Side-chain requirements for an antibody Fv against a DUF2007 domain-containing protein

The site on the DUF2007 domain-containing protein from an Armatimonadota bacterium posed a problem of mixed chemistry. Carboxylates, amides and exposed loop backbone lay beside leucine and phenylalanine side chains, so a binder had to cover nonpolar surface while replacing the hydrogen bonds that polar groups would otherwise make with water. All structures and binding effects described here were predicted, and none was measured.

Target sequence: MDMRWYILGERERQRIGQFVAVAAAYDDMTATLVRDHLLQNGIDAAFPPVFTLYWSKPTRIWVHADDEAEALRLLEELRARWVSN

Starting Fv: VH: QVQLVQSGAEVKETGESLNISCKVSGNTSALRRISWVRQMPGNGLEWMGRIDTSDSDINYRPSFQGHVTISADKSTSTAYLQWRSLKASDTAMYYCARENRLYESDDNAFTVIAIWGQGTMVTVSS VL: EIVMTQSPLTLPVTPGAPASISCRSSQSLLDSYADKNRDWYLQKPGQSPQLLIYLVSTRYSGVPDRFSGSGSGTDFTLKISRVEAEDVGVYYCMQSLGTIDFGQGTRLEIK

Structure prediction before any mutation:
Amino acid sequence: MDMRWYILGERERQRIGQFVAVAAAYDDMTATLVRDHLLQNGIDAAFPPVFTLYWSKPTRIWVHADDEAEALRLLEELRARWVSN
Amino acid sequence: QVQLVQSGAEVKETGESLNISCKVSGNTSALRRISWVRQMPGNGLEWMGRIDTSDSDINYRPSFQGHVTISADKSTSTAYLQWRSLKASDTAMYYCARENRLYESDDNAFTVIAIWGQGTMVTVSS
Amino acid sequence: EIVMTQSPLTLPVTPGAPASISCRSSQSLLDSYADKNRDWYLQKPGQSPQLLIYLVSTRYSGVPDRFSGSGSGTDFTLKISRVEAEDVGVYYCMQSLGTIDFGQGTRLEIK
Repeated sequence: MDMRWYILGERERQRIGQFVAVAAAYDDMTATLVRDHLLQNGIDAAFPPVFTLYWSKPTRIWVHADDEAEALRLLEELRARWVSN
Repeated sequence: QVQLVQSGAEVKETGESLNISCKVSGNTSALRRISWVRQMPGNGLEWMGRIDTSDSDINYRPSFQGHVTISADKSTSTAYLQWRSLKASDTAMYYCARENRLYESDDNAFTVIAIWGQGTMVTVSS
Repeated sequence: EIVMTQSPLTLPVTPGAPASISCRSSQSLLDSYADKNRDWYLQKPGQSPQLLIYLVSTRYSGVPDRFSGSGSGTDFTLKISRVEAEDVGVYYCMQSLGTIDFGQGTRLEIK
């Protein structure tokens, strides 16, 4: 299976303002799928200012810092389902 | 999966009070921001107002201000829409919806509504 | 409050044919951030509304690629490249800067 996204390790989870990067994706379709999974599960999403979305590959998926632990748990569940299929 | 589960259908008479509910269930019990949307028979969607449970801020569409009351109980993860005195024109389907924010920055966010309740039909006869 | 005006209000379509629904806001948002604040929802018969497209053109997960959104300023469009029977329902455009404002709805019908 060709996974086009990954969960960021602790040292890779950058913070900007109230937001933390929790995942990265190599294409826009995959970034949208990961973001929508978080939205569907009640996690608000963030993205950096528009100018960074185009040339910042892989695209980072950001959440509010208060949601970091829950977001990571949901992403681990998503990863497990992705691999088993 | 986060779901919004609404209370059952109501058949009422004019002048009666009513309280309908919307409970968050699933992966999280957090309410966050809950909107109410009315759909009168044969008509489109009308946003009525929202509650942001993080600061208890409540915003109404002006046409609904004073007609209904929006509230929440964080301990039961439940939002409410209440009438003190129903009118026949209150006959409608009522949806609750969980607003997600999609932030561009600390100061800028869009509202996206990916999570809707199943609806509560309210019928008010005179 | 922004008035969102959809056209047409009823759209009969032959199965397999393309469909186009327009949405116009009563005022320009004039901000590139705010101009992305346009969503489309579908309410199938007997169901709650469901998100189709957000940020003007981003398809929500699970939405078929025959659906596309576009637009800028006051004029926005939802297109279905090839209508299928499952697409029947009422389509709403929406903006959410401040209040949440829906269009009147466009009822898509198979003829």

Residues were numbered sequentially along each chain, without an antibody numbering scheme. In the starting model, heavy-chain CDR-H3 ran along the target loop from G42 to F47, while the light chain met the helix bearing target R35 and D36. Each design was made from, and compared with, the best design so far, and its edits were carried forward only where stated.

Design 1. Heavy-chain Y103→V underperformed the starting design in silico. The tyrosine had rested against target F19, D44 and A46 while its backbone paired with target A45 and F47. With valine, the complex could not be modelled reliably, suggesting that a short, branched side chain could not replace the broad ring.

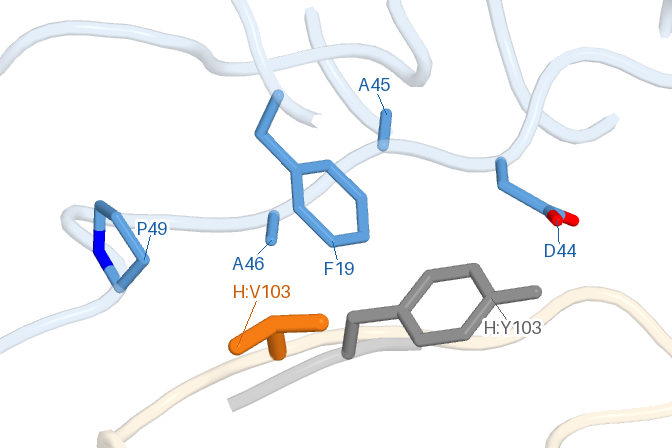
Heavy-chain Y103→V is shown with the old side chain in gray, the new one in orange, and target F19, D44, A45, A46 and P49 in blue. Dashes in these pictures mark polar contacts in a single prediction; the discussion ignores those that don't recur across predictions.

Design 2. Heavy-chain L31→K outperformed the starting design in silico and was carried forward. Neither residue at this CDR-H1 position touched the target consistently. Elsewhere, heavy-chain N27 gained packing against target E70, while heavy-chain Q1 and N27 lost hydrogen bonds to target N41. These shifts did not clearly explain the gain.

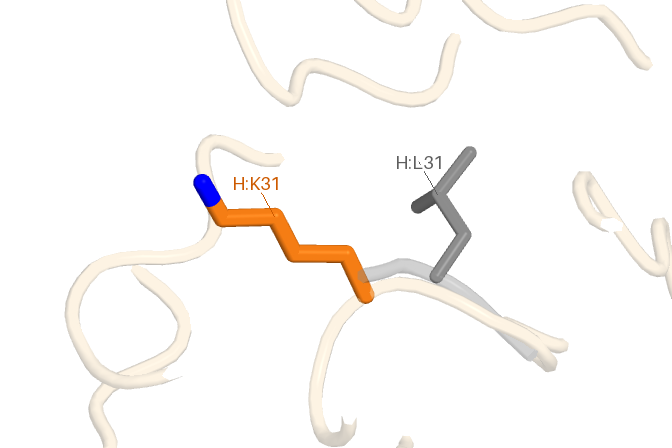
Heavy-chain L31→K is shown with no target residue near enough to be drawn.

Design 3. With heavy-chain D106→L, the Fv ran about level with the best design so far in silico. The CDR-H3 aspartate had only grazed target G17, Q18 and F19, whereas leucine settled against target F19 and F51. The added nonpolar contact brought no net advantage, and aspartate stayed.

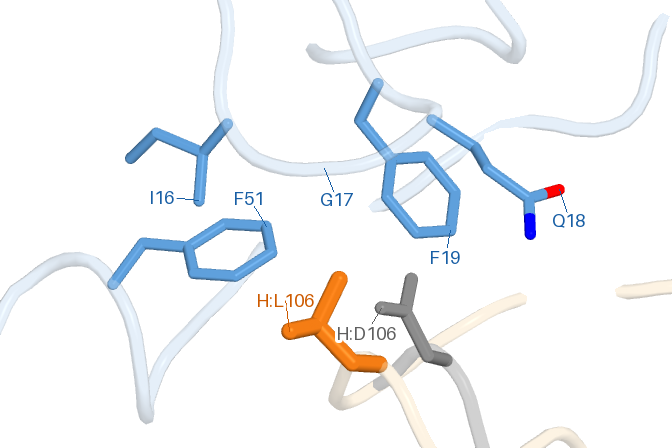
Heavy-chain D106→L is shown beside target I16, G17, Q18, F19 and F51.

Design 4. Light-chain Y60→F outperformed the best design so far in silico and was retained. In CDR-L2, tyrosine had lain against target D36, and phenylalanine reached both D36 and Q40, a helical turn apart. Removing the hydroxyl may have let the ring sit more closely on the helix without burying a polar group.

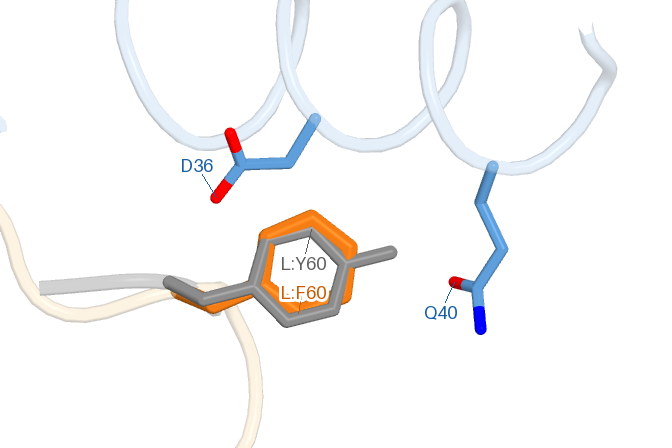
Light-chain Y60→F is shown with target D36 and Q40.

Design 5. The design carrying light-chain F60→V underperformed in silico. Valine only brushed target D36 and Q40, which the ring had covered, and heavy-chain N100 lost its hydrogen bond to the backbone of target I43. Nonpolar character without the ring's reach was apparently insufficient.

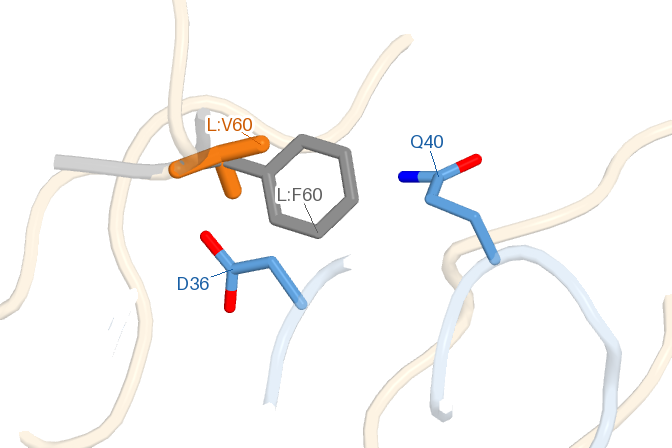
Light-chain F60→V is shown with target D36 and Q40.

Design 6. Heavy-chain R98→N + L102→I roughly matched the best design so far in silico and was not adopted. Arginine had packed against target G42, hydrogen-bonded to its backbone and formed a salt bridge with target D44, whereas asparagine scarcely reached G42. Isoleucine kept leucine's contact with target F47 but not with A45. The contacts did not explain why these CDR-H3 losses were tolerated.

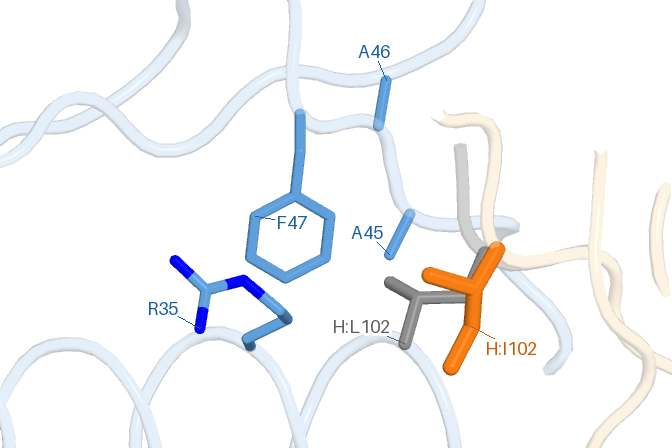
Heavy-chain L102→I is shown near target R35, A45, A46 and F47.

Design 7. Light-chain F60→N underperformed by a wide margin in silico. Where phenylalanine had covered target D36 and Q40, asparagine left the Fv without a dependable bound arrangement. A small polar amide was probably a poor substitute for a flat packing surface, even against polar target residues.

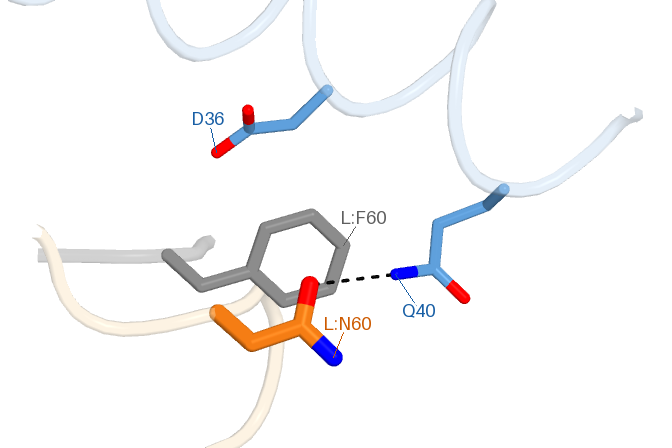
Light-chain F60→N is shown with target D36 and Q40.

Design 8. After heavy-chain R32→S, the Fv underperformed in silico. The CDR-H1 arginine had formed a salt bridge with target D67, and serine made no lasting contact. Heavy-chain K31 gained a salt bridge to target D66, and heavy-chain N100 a hydrogen bond to target D44, but these apparently did not make up for the lost charge pair.

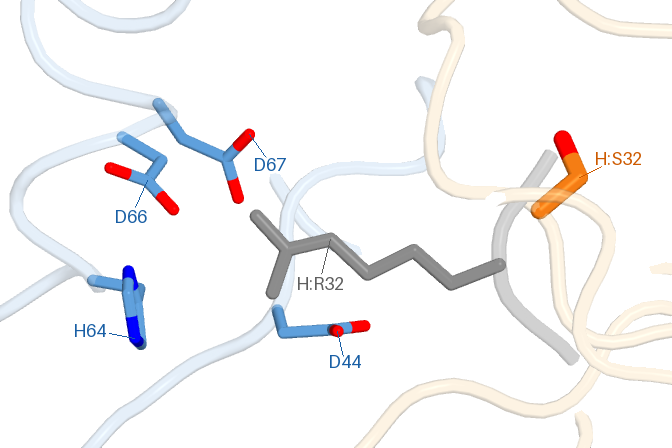
Heavy-chain R32→S is shown near target D44, H64, D66 and D67.

Design 9. Heavy-chain R101→Y + light-chain L29→P outperformed the best design so far in silico, and both edits were kept. Like arginine, the CDR-H3 tyrosine lay against target D44 and used its backbone to hydrogen-bond with target D44 and A45. Light-chain position 29, in CDR-L1, had no persistent target contact before or after. The unchanged contacts left the gain unexplained, and neither edit could be credited alone.

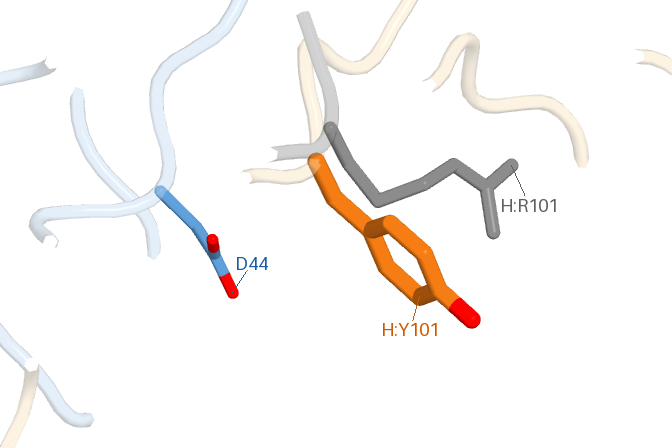
Heavy-chain R101→Y is shown beside target D44.

Design 10. Heavy-chain L102→S + E104→L greatly underperformed in silico. Leucine had packed against target A45 and F47, and glutamate against F47, but both replacements made only glancing contacts. Heavy-chain Y103 also lost its packing with target H64, and heavy-chain D106 its hydrogen bond to target Q18, although heavy-chain R32 gained a salt bridge to target D67. Uncovering F47 was a plausible cause, to which either edit could have contributed.

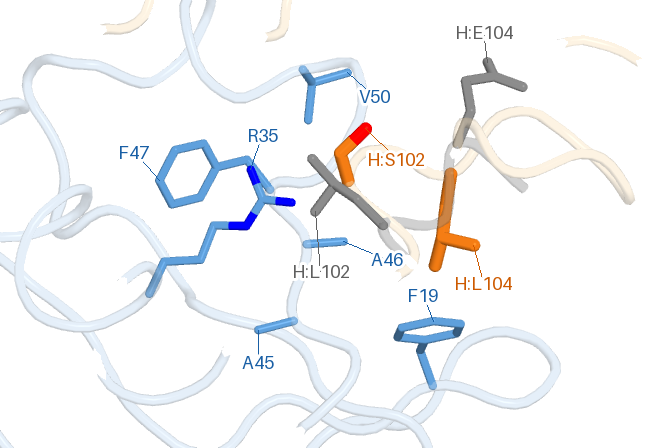
Heavy-chain L102→S + E104→L is shown with target F19, R35, A45, A46, F47 and V50.

Design 11. The combination heavy-chain T53→A + light-chain T58→S underperformed in silico. The CDR-H2 position had no stable target contact with either residue. In CDR-L2, threonine had skimmed target T32 and R35, and serine skimmed only R35. Heavy-chain D106 lost its hydrogen bond to the backbone of target Q18, but the edited positions themselves offered little explanation.

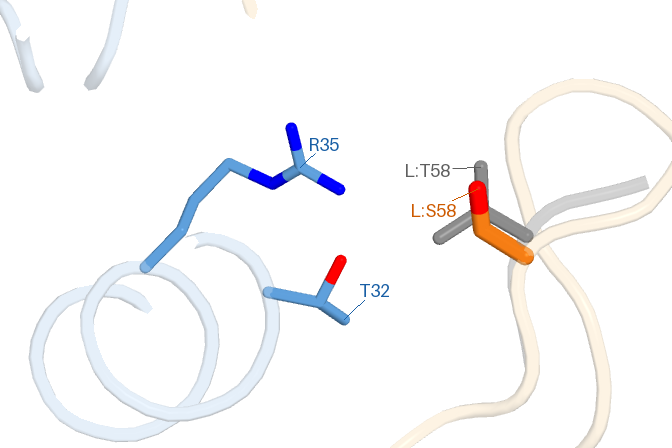
Light-chain T58→S is shown near target T32 and R35.

Design 12. With heavy-chain L102→V + light-chain L55→F, the Fv underperformed in silico. Both positions still met target F47, but valine no longer reached target A45, and light-chain Y54 lost its packing against target D36. The shorter valine may have left a gap, or the larger phenylalanine may have disturbed its neighbour.

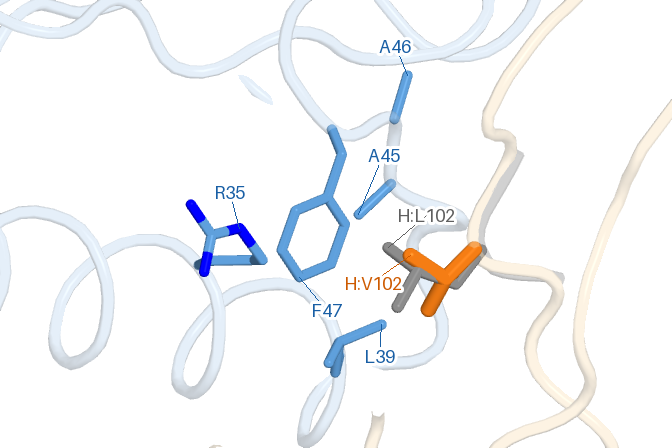
Heavy-chain L102→V is shown with target R35, L39, A45, A46 and F47.

Design 13. Heavy-chain F110→I underperformed severely in silico. Phenylalanine had rested on target F47, whereas isoleucine made no sustained contact. Heavy-chain Y101 also lost its backbone pairing with target A45, and heavy-chain L102 and Y103 lost their packing against target F47 and D44, respectively. The ring therefore seemed to brace CDR-H3 as well as touch the target.

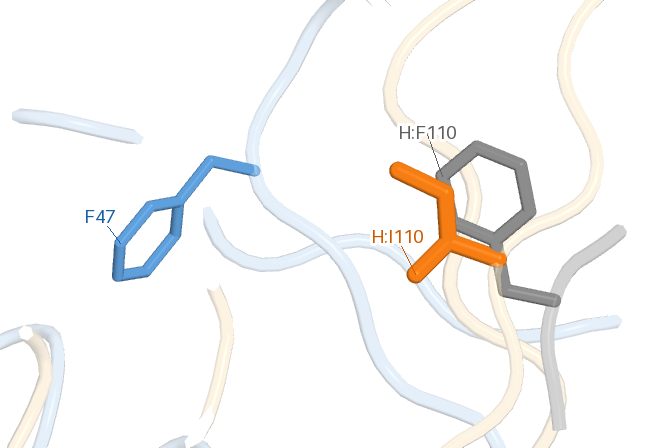
Heavy-chain F110→I is shown beside target F47.

Design 14. Heavy-chain N100→S + Y101→G underperformed the best design so far by a large margin in silico. Asparagine had hydrogen-bonded to the backbone of target L39 and I43 and packed against L39 and G42, while serine only grazed L39 and D44. Glycine preserved the backbone hydrogen bonds at position 101 but lost the packing against target D44, and heavy-chain Y103 lost its packing with target H64. Removal of the amide, removal of the ring and greater loop flexibility could each have contributed.

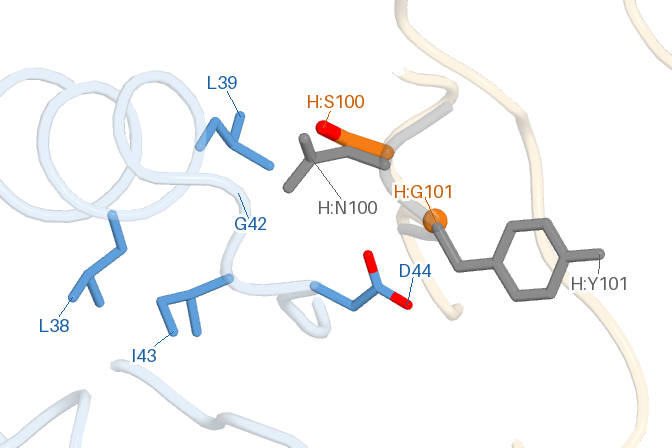
Heavy-chain N100→S + Y101→G is shown with target L38, L39, G42, I43 and D44.

Design 15. The light-chain edit Y54→W strongly underperformed in silico. This framework tyrosine had hydrogen-bonded to target R35 and D36 and lain against both, as well as target L39. Tryptophan yielded no trustworthy model of the complex, perhaps because it lacked the hydroxyl, was too bulky, or both.

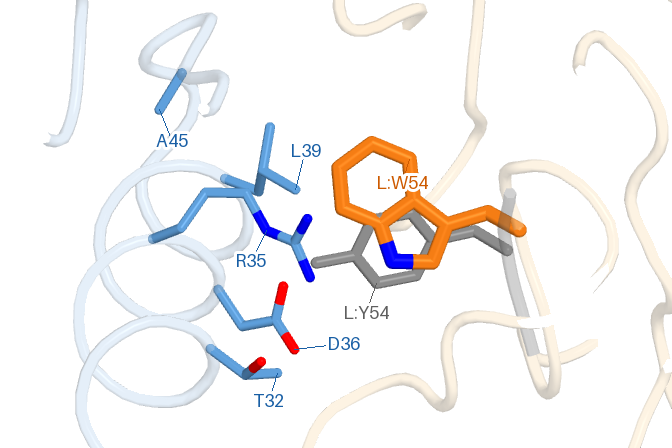
Light-chain Y54→W is shown with target T32, R35, D36, L39 and A45.

Design 16. With light-chain F60→R, the Fv greatly underperformed in silico. Phenylalanine had spanned target D36 and Q40, but the arginine variant could not be placed on the target with confidence. Although arginine could in principle pair with D36, this position appeared to favor a rigid ring over a flexible, charged chain.

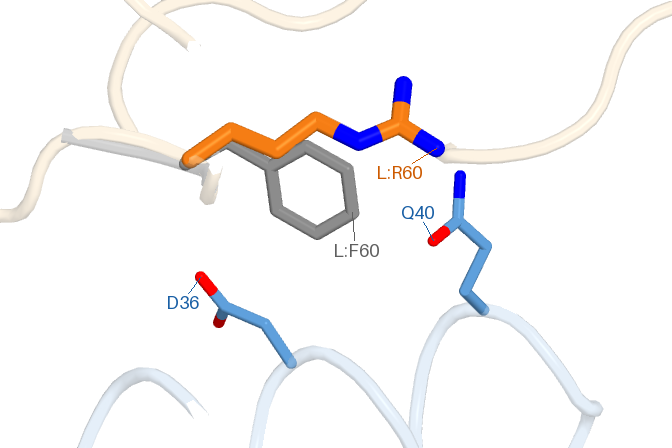
Light-chain F60→R is shown laid onto the earlier design's pose, with target D36 and Q40.

Design 17. Light-chain N37→Y outperformed the best design so far in silico and was kept. The CDR-L1 asparagine had made no regular target contact, and tyrosine lightly touched target F47. It may have helped enclose that ring, although so faint a contact could not fully explain the gain.

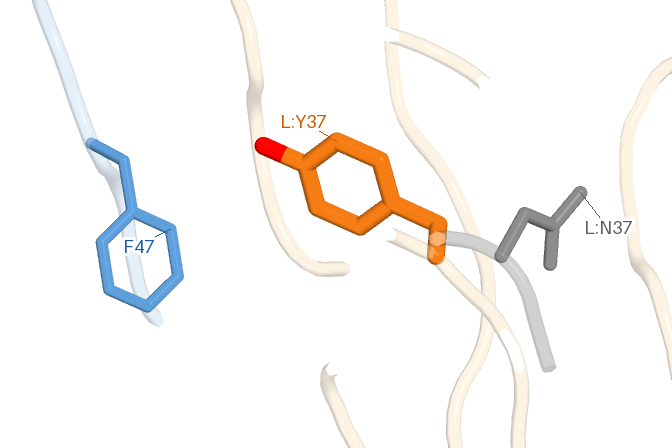
Light-chain N37→Y is shown near target F47.

Design 17 was the best overall and far outperformed the starting design in silico, with a confidently predicted interface. It carried heavy-chain L31→K + R101→Y and light-chain L29→P + N37→Y + Y60→F.

Final Fv: VH: QVQLVQSGAEVKETGESLNISCKVSGNTSAKRRISWVRQMPGNGLEWMGRIDTSDSDINYRPSFQGHVTISADKSTSTAYLQWRSLKASDTAMYYCARENYLYESDDNAFTVIAIWGQGTMVTVSS VL: EIVMTQSPLTLPVTPGAPASISCRSSQSPLDSYADKYRDWYLQKPGQSPQLLIYLVSTRFSGVPDRFSGSGSGTDFTLKISRVEAEDVGVYYCMQSLGTIDFGQGTRLEIK

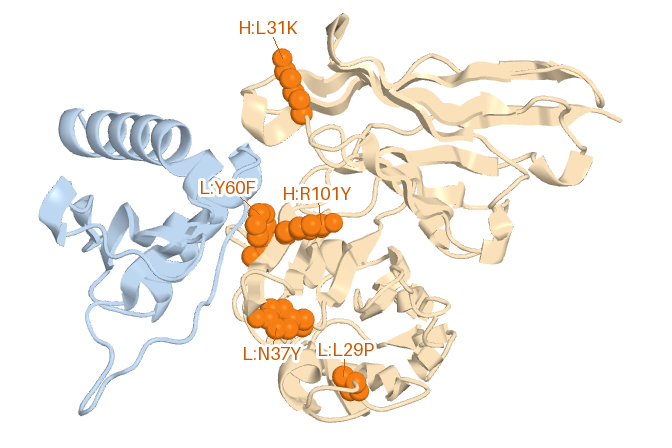
The final complex is shown with the target in pale blue, the binder in pale orange, and side chains that differ from the start as orange spheres.

Taken together, the predictions favored a CDR-H3 that paired its backbone with the target loop and packed large side chains around it. Aromatic rings were preferred to branched aliphatic residues at heavy-chain Y103, against target F19, D44 and A46, and at heavy-chain F110, against target F47. Support for heavy-chain N100, whose amide reached the target backbone, for tyrosine at heavy-chain 101 and for a leucine-sized residue at heavy-chain 102 came only from paired edits.

Along the target helix, the predictions favored light-chain Y54, hydrogen-bonded to target R35 and D36, and a ring at light-chain 60, preferably phenylalanine, over target D36 and Q40. They also favored heavy-chain R32 opposite target D67 and, for less evident reasons, heavy-chain K31 and light-chain Y37. The changes to avoid for predicted binding were small or charged residues at light-chain 60, tryptophan at light-chain 54, loss of the arginine at heavy-chain 32, and edits that thinned the packing around target F47.